User: A glutamate on a helix sits amid this antibody's contacts with a putative Fis-like DNA-binding protein from Piscirickettsia. What surrounds it?

The target sequence: MSDETEKTLRHHVEDAVAKFLADSEGCHLTNLYEVILKEVEIPLIETALAFTAGNQSETARMLGINRGTLRKKIRQYSIE

The starting Fv, with heavy (HC) and light (LC) chains each numbered sequentially: VH: QVQLQQPGAELVKPGASVKLSCKASGYDFTIFYIHWVKQRPGHGLEWIGEILPSLGFTNYNEKIQKKATLTADKSSSTAFMQLSSLTSEDSAVYYCARGLSHNKMDVWGAGTTVTVSS VL: DILLTQSPAILSVSPGERVSFSCRASQSIRNFLHWYQQRTNGSPRLLIKYATMLASGIPSRFSGSGSGTDFTLSINSVESEDIANYYCQQGLKYPVTFGSGTKLEIK

Expert: All structures and binding outcomes here are computational estimates, and none has been measured. That glutamate, target E46, meets HC S101, H102 and K104 and LC Y50. Nearby, HC I31 rests against target K38, I42 and Y77, while HC L55 and F57 cover target A16, K19, F20 and E39 between them.

User: What's the binding verdict on HC T30Q+I31M?

Expert: Unfavorable: weaker predicted binding. T30 only grazes target K38 and E39, while I31 nestles against K38, I42 and Y77. Longer, more flexible side chains may fit poorly here, but the mutant's placement is uncertain and neither swap can be singled out.

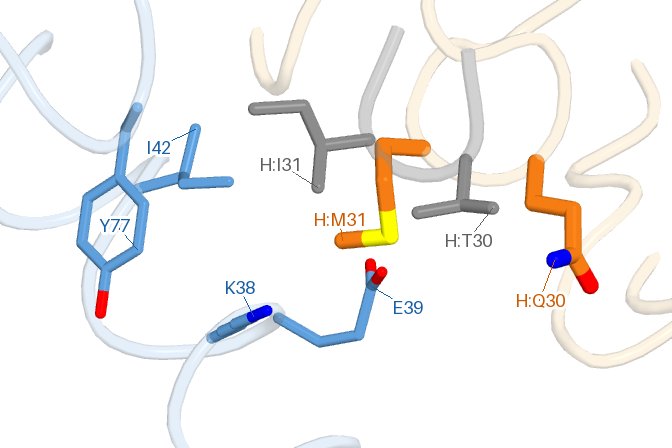
HC T30Q+I31M beside target K38, E39, I42 and Y77, with old side chains gray, new ones orange and target residues blue. Only one of the repeated predictions is pictured each time, with dashes for its possible hydrogen bonds; the text goes by what most predictions agree on, which may be fewer bonds.

User: Say we engineer in HC F57I+LC N31E. Gain, loss, or no real change?

Expert: A predicted loss. HC F57 lies against target A16 and K19, and LC N31 just brushes target A50. Losing the broad ring may cost packing, though without a dependable pose the added charge could equally be responsible.

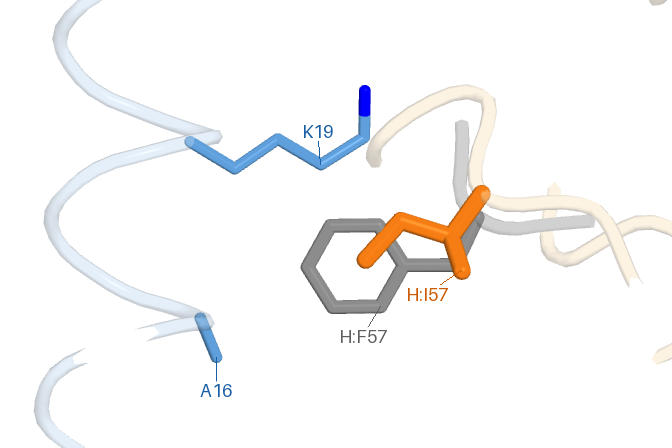
HC F57I near target A16 and K19, with the mutant laid onto the earlier design's pose.

User: Would LC L92V be preferred over the starting design?

Expert: Yes, it is predicted to bind better and becomes the working design. Neither side chain at this CDR-L3 position keeps in touch with the target. Elsewhere, HC L55 picks up target V35 and HC H102 stops leaning on target E46, so the benefit is presumably indirect.

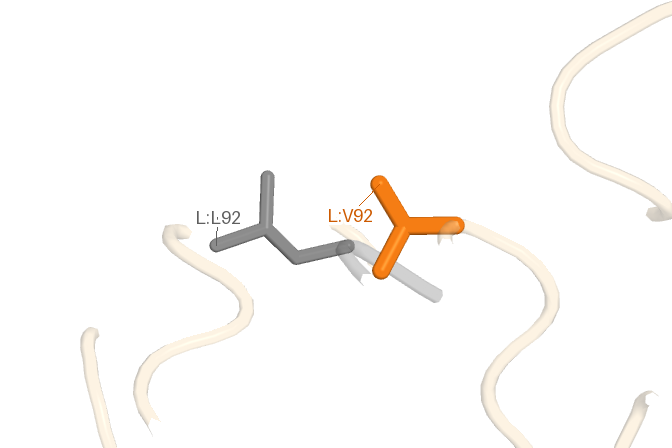
LC L92V, with no target residue close enough to draw.

User: If the working design acquires HC I31N, which way does binding move?

Expert: Sharply downward, by prediction. Isoleucine sits against target I42 and Y77, and a small polar amide probably suits that greasy surface badly. The mutant has no reliable pose to confirm this.

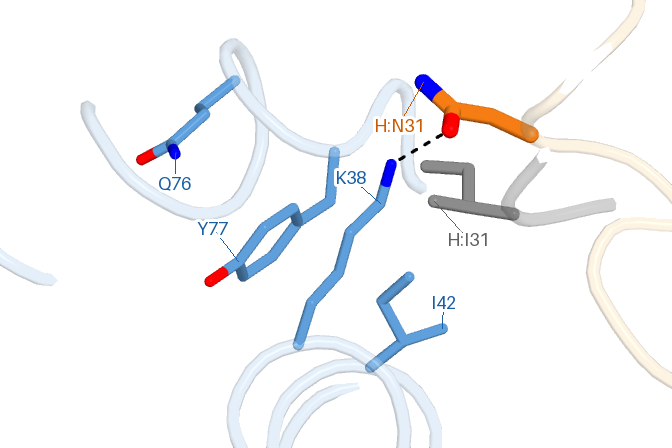
HC I31N near target K38, I42, Q76 and Y77.

User: Would you expect LC R30T to loosen the hold?

Expert: No, the predicted hold tightens greatly, and the swap is carried forward. The contacts don't explain why. Neither residue steadily touches the target, and the mutant even loses salt bridges from HC D28 to target K38 and from LC K49 to target E80, along with HC H102's packing against target T47.

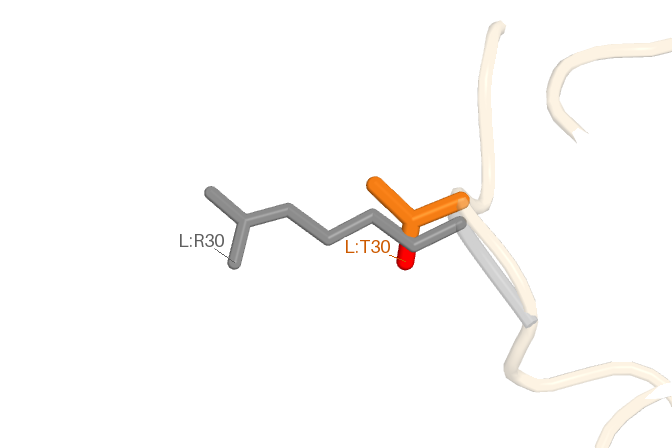
LC R30T, with no target residue within drawing range.

User: What's the verdict on HC K104G+LC Y50L?

Expert: Very unfavorable: much weaker predicted binding. In the working design, K104 grazes target E46, while Y50 hydrogen-bonds to it and lies against both E46 and A50. Removing a positive charge and an aromatic donor together plausibly leaves that glutamate poorly partnered, but the new pose is unsettled.

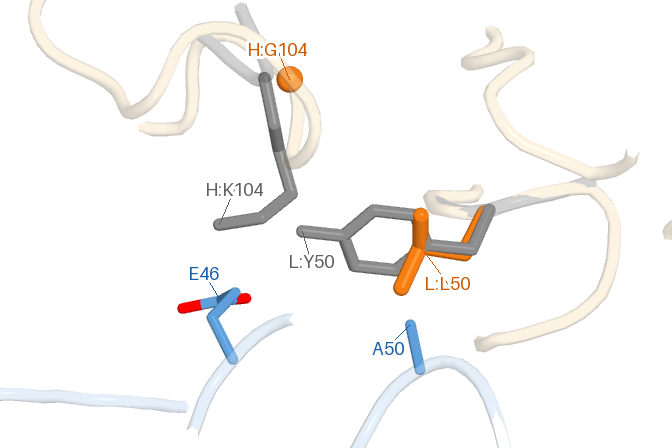
HC K104G+LC Y50L near target E46 and A50, with the mutant overlaid on the earlier design's pose.

User: Say we introduce LC M53Q+K93I. Gain, loss, or neither?

Expert: A computed loss. Glutamine keeps methionine's contact with target A53, and position 93 has no lasting contact either way. HC H102 gains packing against target E46 and T47, but HC D106 comes close to target E80. That like-charge pairing, or a polar amide against alanine, might explain the drop.

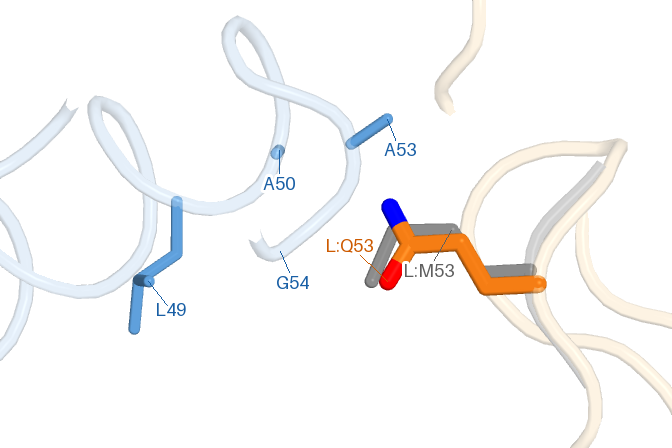
LC M53Q beside target L49, A50, A53 and G54.

User: Would HC I31Y+N103K be preferred over the working design?

Expert: Yes, it is modelled to bind better, and both swaps stay. Tyrosine keeps isoleucine's contacts with target I42 and Y77 and also reaches K38, which gains a hydrogen bond from the HC T30 backbone. Position 103 makes no steady contact before or after. The ring looks the likelier contributor, though this pair alone cannot settle that.

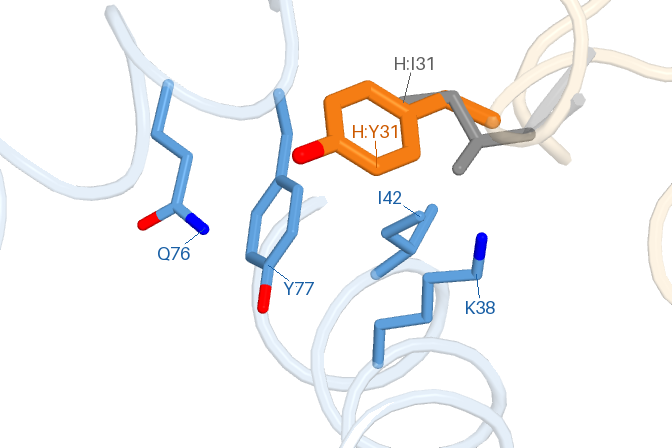
HC I31Y among target K38, I42, Q76 and Y77.

User: With HC H102N added, which direction does binding go?

Expert: Downward, most likely, going by the prediction. Asparagine preserves histidine's hydrogen bond to target T47, yet HC F57 loses its contact with target F20. Perhaps the histidine ring helps seat the antibody in a way that the hydrogen bond alone cannot.

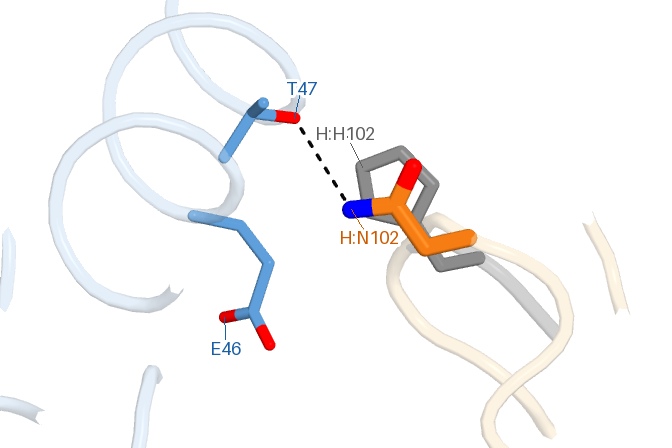
HC H102N next to target E46 and T47.

User: Would you expect HC Y31N to loosen the hold?

Expert: Yes, the predicted hold loosens badly. Asparagine hydrogen-bonds to target K38 and still touches I42, but loses Y77, and the HC T30 backbone bond disappears. New hydrogen bonds from HC S101 to target E46 don't compensate. As before, a small amide seems to cover this patch too thinly.

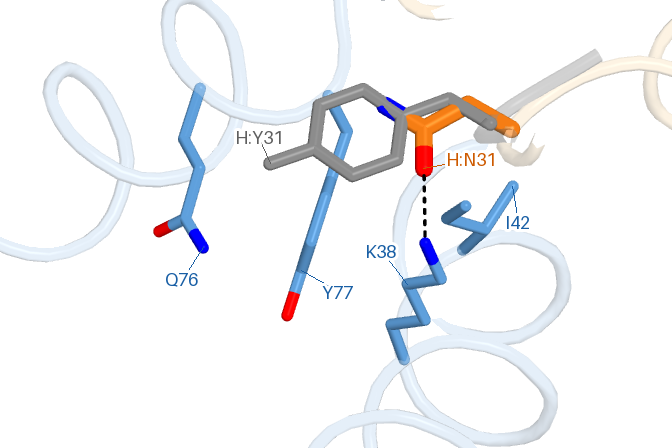
HC Y31N facing target K38, I42, Q76 and Y77.

User: What's the binding verdict on HC Y31I+F32L?

Expert: Strongly unfavorable: far weaker computed binding. Isoleucine retains target I42 and Y77 but not K38. Where F32 rests against target S78, leucine only skims I42, Y77 and S78. The HC T30 bond goes, as do the contacts of HC S54 and L55 with target E39. Losing both rings may unseat this side of the interface.

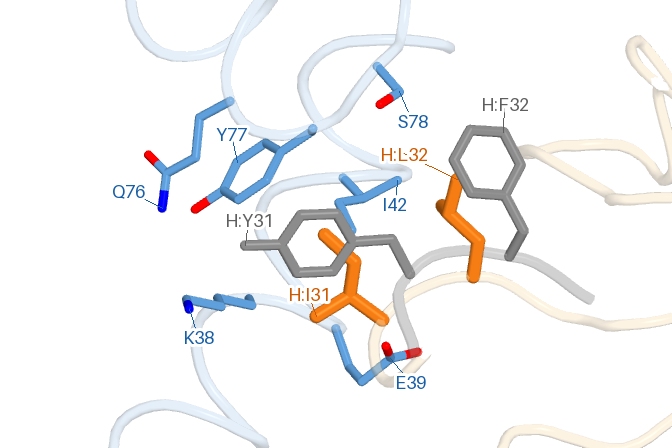
HC Y31I+F32L with target K38, E39, I42, Q76, Y77 and S78.

User: Say we make HC Y31I alone. Gain, loss, or no real change?

Expert: A large predicted loss. Tyrosine's spread across target K38, I42 and Y77 gives way to an uncertain pose. Because HC K103 remains, this isolates position 31 and supports crediting tyrosine for the earlier gain.

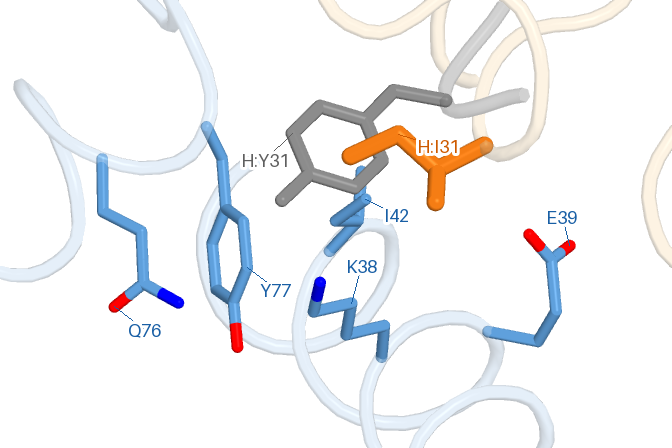
HC Y31I near target K38, E39, I42, Q76 and Y77.

User: Would HC Y31F be preferred for engaging the target?

Expert: No, the working design is predicted to bind far better. Phenylalanine keeps target K38 and I42 but trades Y77 for V35 and E39, and the HC T30 backbone bond is lost. Only a hydroxyl differs, so it may help orient the ring, although it shows no hydrogen bond of its own to the target.

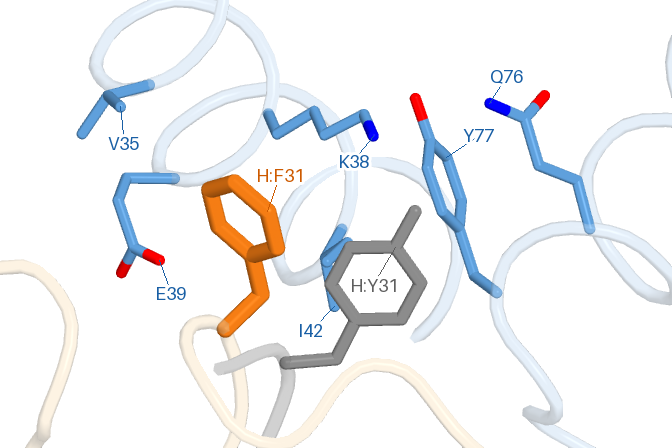
HC Y31F among target V35, K38, E39, I42, Q76 and Y77.

User: If the working design takes on HC L100A, where does binding move?

Expert: Upward in the prediction, so the swap is kept. Leucine touches target I42 and I79, whereas alanine merely grazes E46. HC S101 now hydrogen-bonds to target E46 through both backbone and side chain. HC K104 trades a salt bridge with E46 for a hydrogen bond to the target E80 backbone, and LC Y50 loses its bond to E46. Less bulk may let CDR-H3 settle more comfortably.

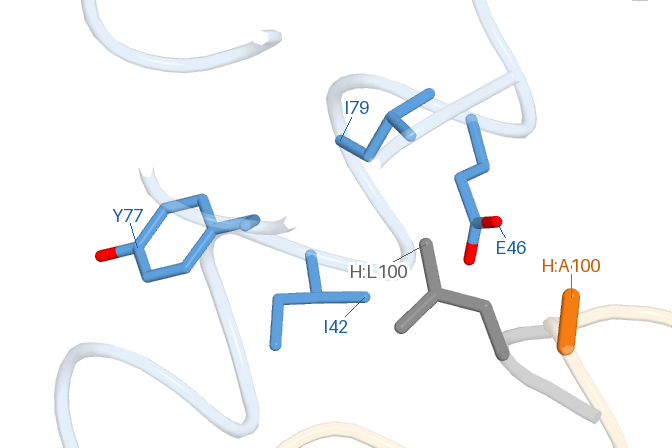
HC L100A beside target I42, E46, Y77 and I79.

User: Would you expect HC S101N to loosen the hold?

Expert: Yes, greatly, according to the prediction. Serine fits snugly against target E46 while hydrogen-bonding to it. Asparagine can also donate hydrogen bonds but may be too large here, a tentative reading since its placement is unresolved.

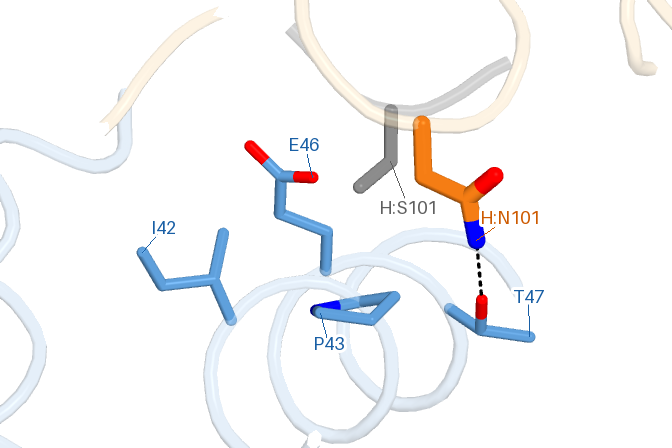
HC S101N near target I42, P43, E46 and T47.

User: What's the verdict on HC F32L alone?

Expert: Very unfavorable: much weaker expected binding. F32 lies against target S78, and the leucine mutant finds no trustworthy pose. Since HC Y31 is intact, this ring appears to matter in its own right, perhaps by also supporting the loop's shape.

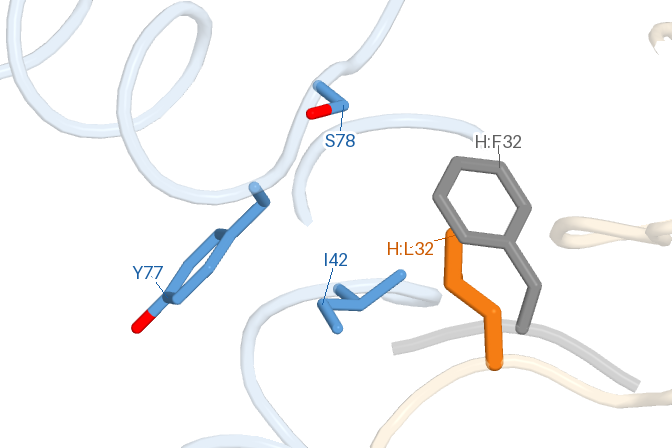
HC F32L near target I42, Y77 and S78.

User: Which design comes out best overall?

Expert: The one carrying HC I31Y+L100A+N103K and LC R30T+L92V. It has a confidently modelled interface and far stronger predicted binding than the start.

Its sequence: VH: QVQLQQPGAELVKPGASVKLSCKASGYDFTYFYIHWVKQRPGHGLEWIGEILPSLGFTNYNEKIQKKATLTADKSSSTAFMQLSSLTSEDSAVYYCARGASHKKMDVWGAGTTVTVSS VL: DILLTQSPAILSVSPGERVSFSCRASQSITNFLHWYQQRTNGSPRLLIKYATMLASGIPSRFSGSGSGTDFTLSINSVESEDIANYYCQQGVKYPVTFGSGTKLEIK

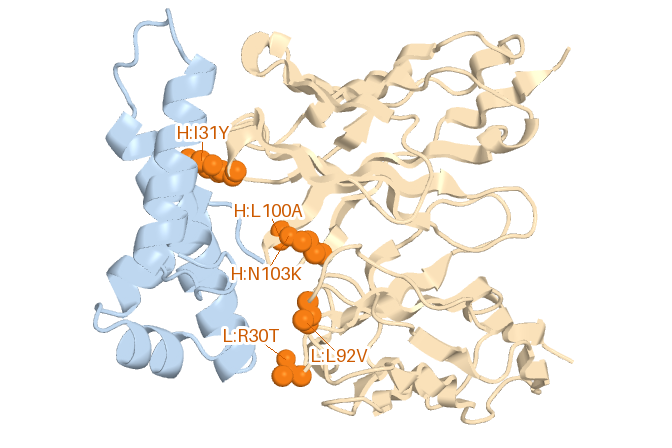
The whole final complex, with the target pale blue, the binder pale orange and side chains that differ from the start as orange spheres.

User: So what does this target want from a binder?

Expert: The predictions favor tyrosine at HC 31, spanning target K38, I42 and Y77, and phenylalanine at HC 32 against target S78. In CDR-H3 they favor a small alanine at 100, a serine at 101 hydrogen-bonding to target E46, and a histidine at 102 bonded to target T47.

HC F57 against target A16, K19 and F20, HC K104 at the target E80 backbone, and LC Y50 and M53 against target A50 and A53 look worth keeping, though they change only in paired swaps. HC S54 and L55 at target E39, and LC K49 at target E80, also contribute contacts but are untested. Away from the contacts, threonine at LC 30 and valine at LC 92 are favored for unclear reasons.

The predictions argue against asparagine, isoleucine or even phenylalanine at HC 31, leucine at HC 32, and asparagine at HC 101 or 102. Avoid judging a swap by added polar bonds alone, since the fit of the side chain appears to matter more on this surface.